Researcher: The target is acylphosphatase from Comamonadaceae: MDQRDETALQTRLVRVRGRVQGVGYRYACVQQARALGITGWVRNRADDSVEAMLQGNPIQLASMCQWMEHDVPAARVERIDVDEVRPPPPRLDRFEQRPSE

The starting antibody Fv, numbered sequentially along each chain, is: VH: EVQLVQSGAEVKKPGASVKVSCKASGYQFKLFYIHWVRQAPGQGLEWIGGILPVIGTTKYRQKFQGRVTMTADTSTSTVYMELSSLRSEDTAVYYCARPHLDPKSWRITNAFAVWGQGTLVTVSS VL: DVQVTQSPSSLSASVGDRVTITCRSSQSLLSVFGYDLLSWYLHKPGKAPQLLIYEASSRASGVPDRFSGSGSGTDFTLTISSLQPEDFATYYCMQYYKVPFTFGQGTKVEIK

Modeller: All structures and effects on binding here are computed rather than measured, reflecting how a structure prediction model judges the interface.

Researcher: With H: and L: marking the antibody's heavy and light chains, and target residues unprefixed, what does the first trial, H:Q28T, do?

Modeller: It underperforms the starting design in silico. H:Q28 in CDR-H1 rests against I59 on a target helix. Threonine may be too short to do likewise, but the variant cannot be placed reliably.

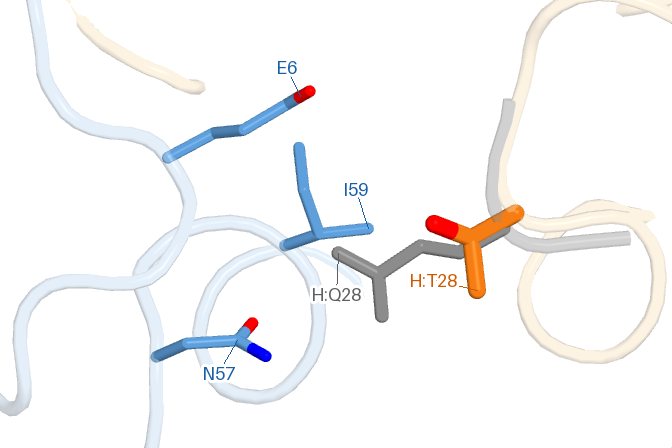
H:Q28T near E6, N57 and I59, with the old side chain gray, the new one orange and target residues blue. Only one of the repeated predictions is pictured each time, with dashes for its possible hydrogen bonds; the text goes by what most predictions agree on, which may be fewer bonds.

Researcher: And H:L31V, in the same loop?

Modeller: Predicted affinity falls. The leucine touches L36, I59 and Q60, and its backbone hydrogen-bonds to S63. Valine branches close to the backbone and might disturb that arrangement, though its pose is too uncertain to tell.

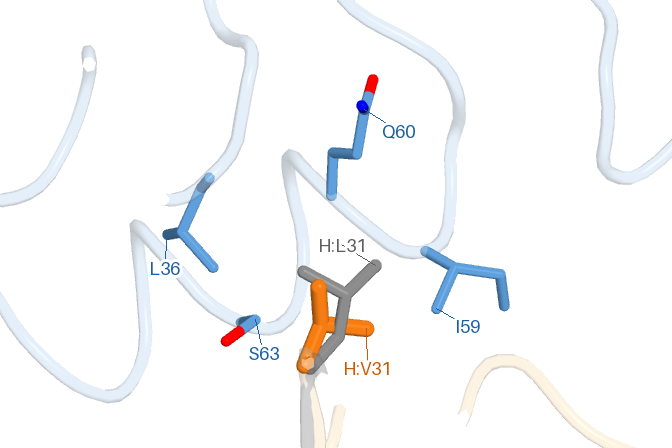
H:L31V beside target L36, I59, Q60 and S63.

Researcher: What about H:Y33P?

Modeller: It is a poorer predicted binder, with no dependable pose. This CDR-H1 tyrosine only grazes D71, so the cost may come from proline constraining the backbone.

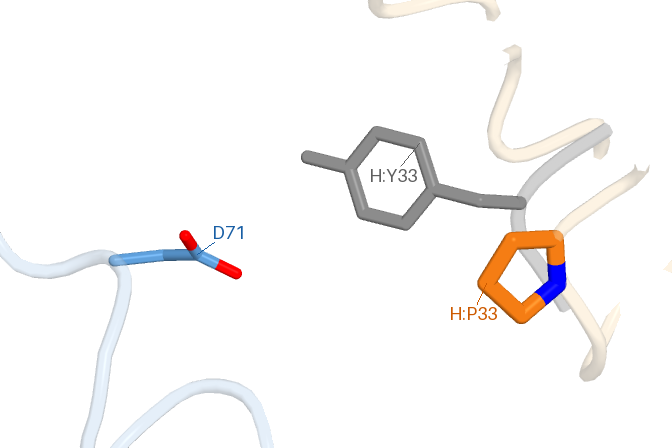
H:Y33P with target D71.

Researcher: How does H:I108P fare in CDR-H3?

Modeller: The modelled interaction gets weaker. The isoleucine lies against helical residues A62, S63 and Q66. Proline plausibly sacrifices that packing and bends the loop, although its contacts remain unclear.

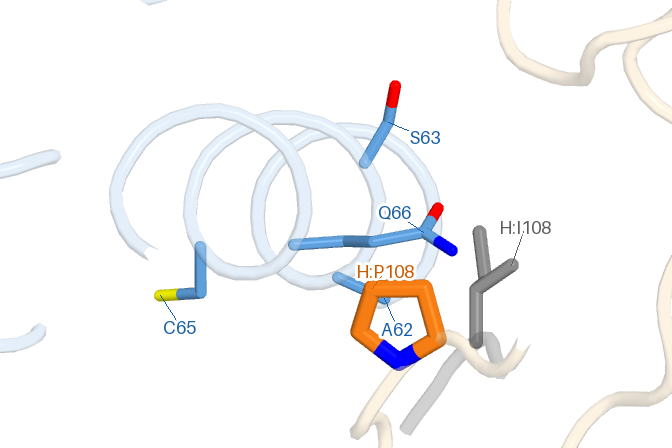
H:I108P laid onto the earlier design's pose, with target A62, S63, C65 and Q66.

Researcher: On the light chain, what does L:V32R do?

Modeller: It underperforms in silico, so the starting design remains the incumbent. This CDR-L1 valine sits against E78. Arginine could in principle pair with that acid, but no trustworthy pose emerges, and it may simply be too bulky.

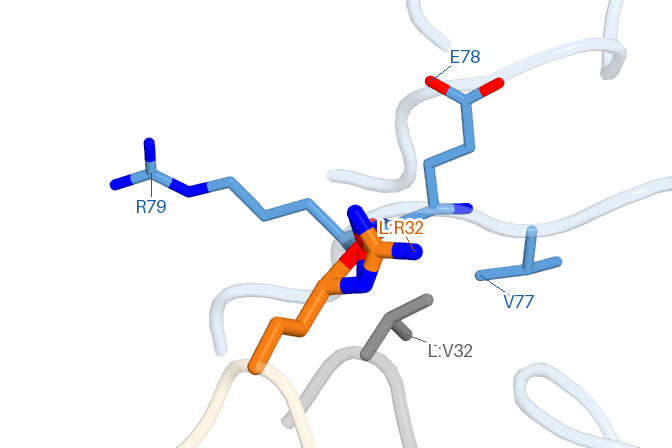
L:V32R near target V77, E78 and R79.

Researcher: And the neighbouring swap, L:F33S?

Modeller: Predicted affinity rises, and this becomes the incumbent. Phenylalanine's packing against E69 and I80 gives way to a serine hydrogen bond with E69, suggesting that a small polar group suits this acidic spot.

Elsewhere, H:Q28 gains a hydrogen bond to N57, H:I55 meets A35 and L:V32 meets V77. Meanwhile H:V54 leaves A35, and Q66 loses both its packing with H:I108 and its hydrogen bond with H:N110. The benefit may therefore involve the wider rearrangement.

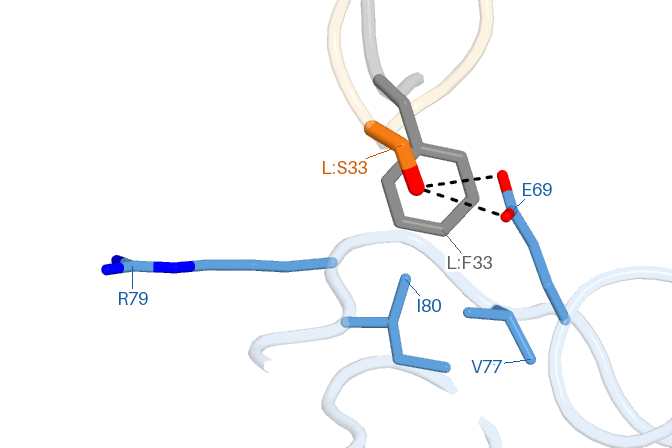
L:F33S with target E69, V77, R79 and I80.

Researcher: What happens when H:L31A is added?

Modeller: It outperforms the incumbent in silico and is carried forward. Alanine gives up leucine's contacts with L36, I59 and Q60 but keeps the backbone hydrogen bond to S63. In CDR-H2, H:V54 now reaches A35 and L36, and H:I55 reaches Q32. Removing bulk may let that loop settle against the helix.

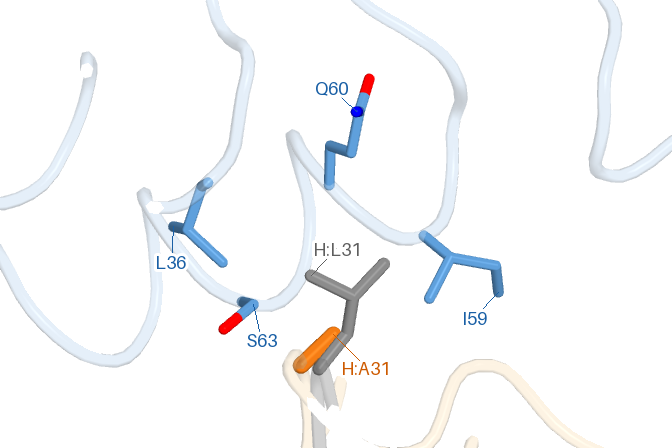
H:L31A beside target L36, I59, Q60 and S63.

Researcher: How about H:L101V in CDR-H3?

Modeller: The modelled interaction weakens. Both side chains contact I59, but H:W106 loses touch with R4, while H:N110 regains its hydrogen bond to Q66. The shorter valine perhaps shifts the loop unfavourably.

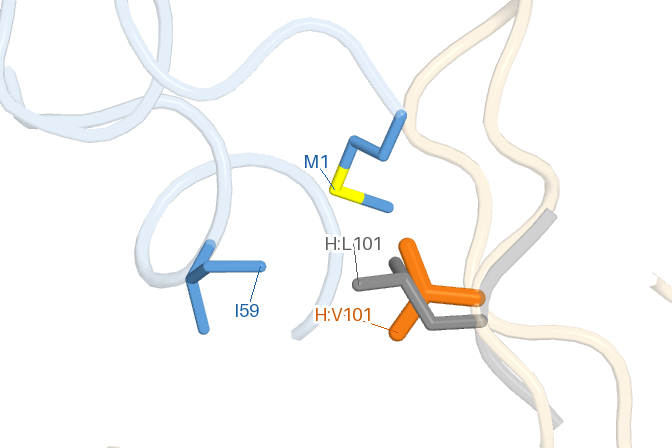
H:L101V with target M1 and I59.

Researcher: What does H:Y33H give?

Modeller: A better predicted binder, which becomes the incumbent. Tyrosine brushes D71, and histidine only skims Q66 and D71. Such faint contacts do not explain the gain, though a smaller polar side chain may be easier to accommodate.

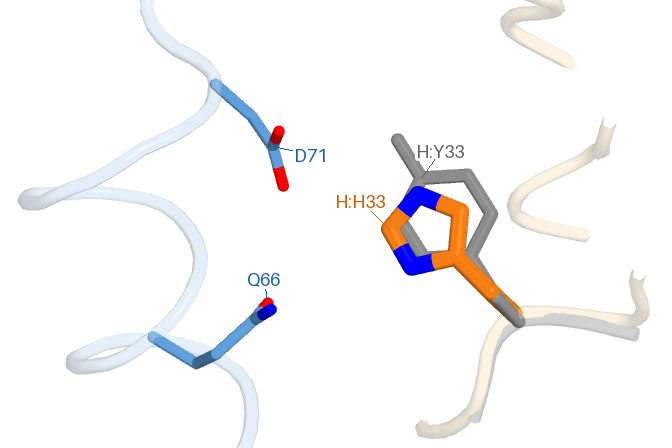
H:Y33H near target Q66 and D71.

Researcher: And H:W106E in CDR-H3?

Modeller: Predicted affinity falls sharply. The tryptophan spreads across R4 and E6 in a target loop and P58 and I59 on the helix. The variant has no reliable placement; glutamate probably cannot replace that broad surface, and E6 may repel it.

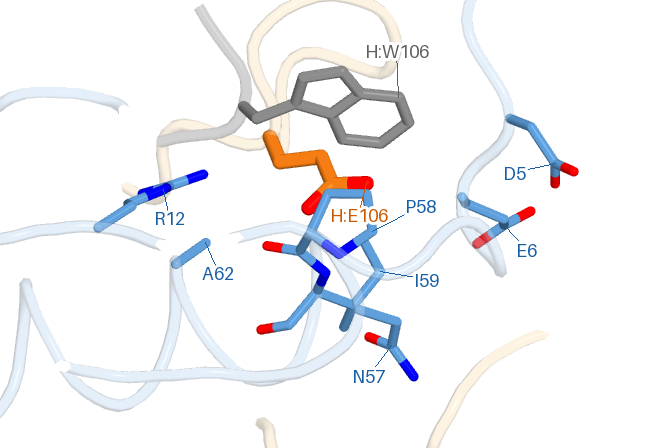
H:W106E laid onto the earlier design's pose, with target D5, E6, R12, N57, P58, I59 and A62.

Researcher: What comes of L:L37G in CDR-L1?

Modeller: Predicted affinity is about unchanged, and the incumbent keeps its leucine. That side chain only just reaches H70, while glycine makes no persistent target contact, so the touch seems to matter little.

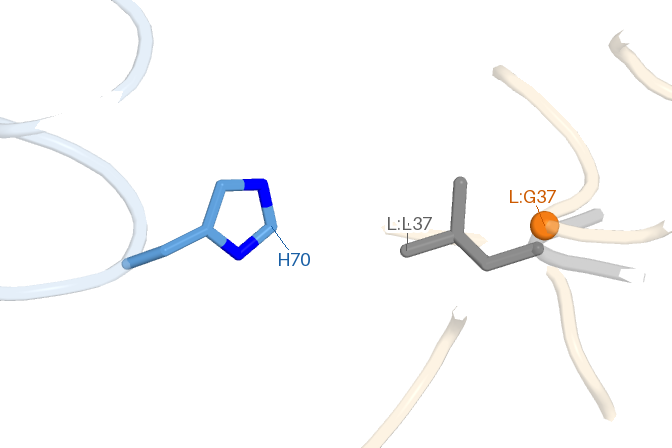
L:L37G with target H70.

Researcher: Back in CDR-H1, how does H:A31Q do?

Modeller: It is a far poorer predicted binder. Glutamine retains the backbone bond to S63, adds a hydrogen bond to the backbone of L36, and lies against I59 and Q60. These added contacts do not account for the result. Crowding, or the cost of burying a polar group, might.

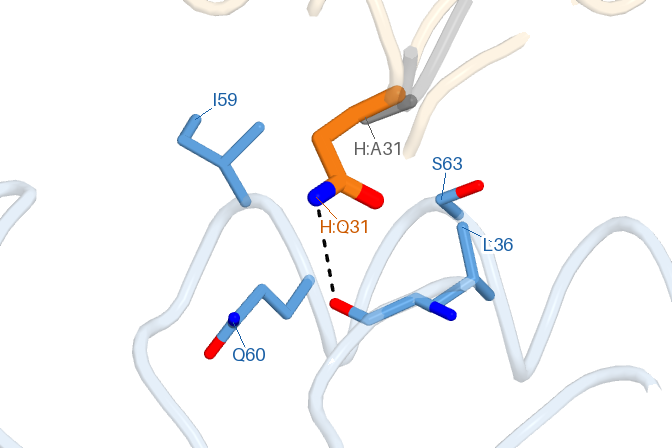
H:A31Q beside target L36, I59, Q60 and S63.

Researcher: And H:A31S?

Modeller: It underperforms in silico, so alanine stays. Both make the same backbone bond to S63, leaving no contact to explain the difference. Taken with leucine, valine and glutamine, this suggests a preference for a side chain that is both tiny and nonpolar.

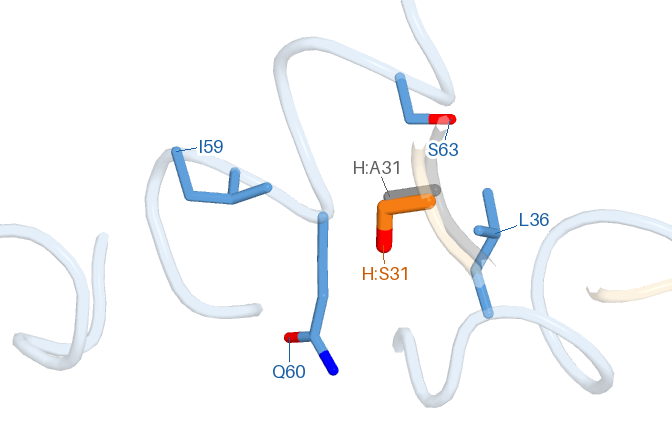
H:A31S beside target L36, I59, Q60 and S63.

Researcher: What is the effect of H:L101I?

Modeller: The modelled interaction holds roughly steady, and leucine is retained. Leucine rests on I59, whereas isoleucine lightly brushes I59 and A62. Given the valine result, side-chain size may matter more here than that particular contact.

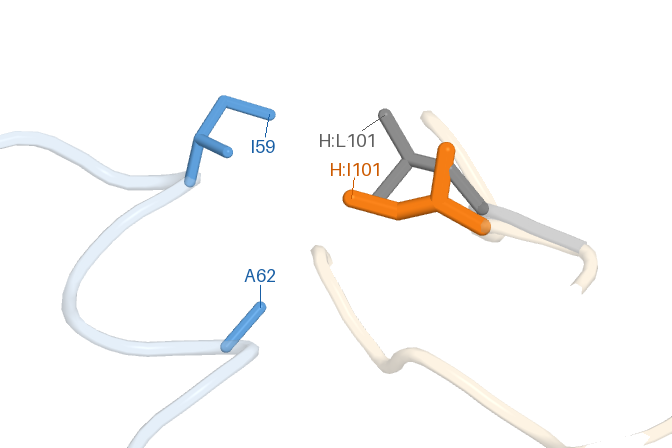
H:L101I near target I59 and A62.

Researcher: How does H:H33N compare?

Modeller: It is about level with the incumbent in silico, so histidine stays. Asparagine has no lasting target contact, which suggests that histidine's glancing touches on Q66 and D71 are dispensable.

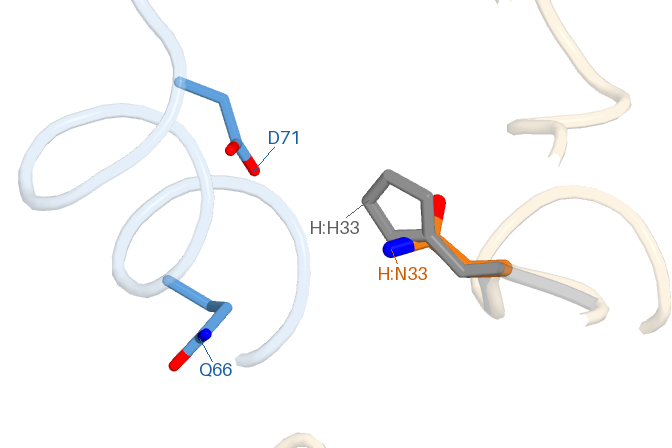
H:H33N near target Q66 and D71.

Researcher: What about H:W106G?

Modeller: The modelled interaction gets much weaker, and the pose becomes uncertain. Glycine has no side chain to cover R4, E6, P58 and I59. Since glutamate also costs heavily, losing the large ring is the likely common cause.

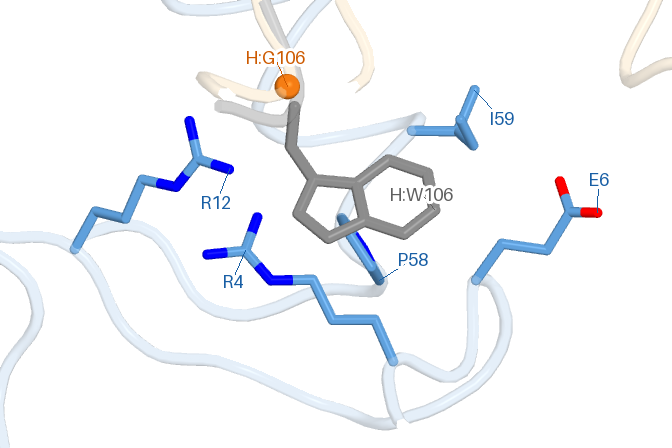
H:W106G laid onto the earlier design's pose, with target R4, E6, R12, P58 and I59.

Researcher: And H:I55M in CDR-H2?

Modeller: Predicted affinity rises, and the swap is kept. Methionine preserves isoleucine's contacts with Q32 and A35 and extends to the target's Q31, while H:W106 gains a backbone hydrogen bond to R12. A longer, flexible side chain probably follows the helix surface more closely.

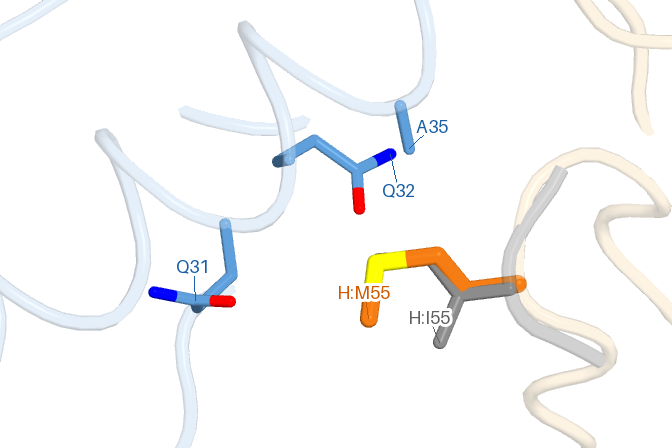
H:I55M with target Q31, Q32 and A35.

Researcher: Which design is best overall?

Modeller: The one carrying H:L31A/H:Y33H/H:I55M/L:F33S, a far better predicted binder than the start, with a confidently modelled interface. Its sequence is: VH: EVQLVQSGAEVKKPGASVKVSCKASGYQFKAFHIHWVRQAPGQGLEWIGGILPVMGTTKYRQKFQGRVTMTADTSTSTVYMELSSLRSEDTAVYYCARPHLDPKSWRITNAFAVWGQGTLVTVSS VL: DVQVTQSPSSLSASVGDRVTITCRSSQSLLSVSGYDLLSWYLHKPGKAPQLLIYEASSRASGVPDRFSGSGSGTDFTLTISSLQPEDFATYYCMQYYKVPFTFGQGTKVEIK

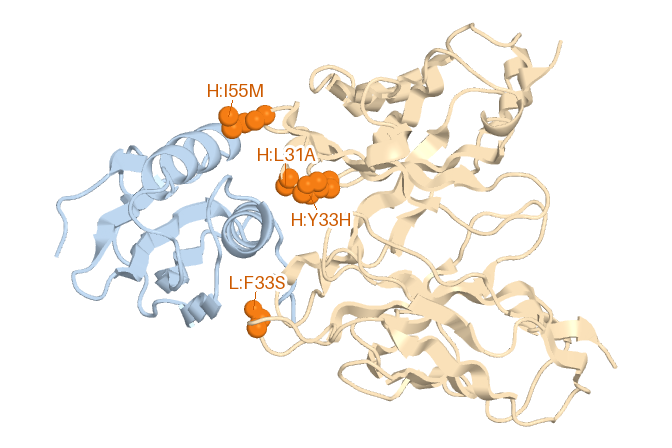
The whole final complex, with the target pale blue, the binder pale orange and side chains that differ from the start as orange spheres.

Researcher: What does this target want from a binder?

Modeller: The predictions favour broad packing around I59, supplied by the large aromatic H:W106 together with H:F32, H:Q28 and a leucine-sized side chain at H:101. Further along, H:I108 covers A62, S63 and Q66. On the helix bearing A35, they favour hydrophobic contact from H:V54 and a flexible methionine at H:55.

Polar links surround this packing. H:Q28 hydrogen-bonds to N57, H:K30 to the backbone of A35 and H:N110 to Q66, while H:K59 forms a salt bridge with D71, although of these only H:Q28 is tested by a swap.

Elsewhere the predictions favour smaller residues: alanine at H:31, whose backbone bonds to S63, histidine or asparagine at H:33, and serine at L:33 to bond with E69. They disfavour losing the tryptophan, shortening H:Q28 or H:L101, proline at H:33 or H:108, arginine at L:32, and larger or polar residues at H:31, even when these add contacts.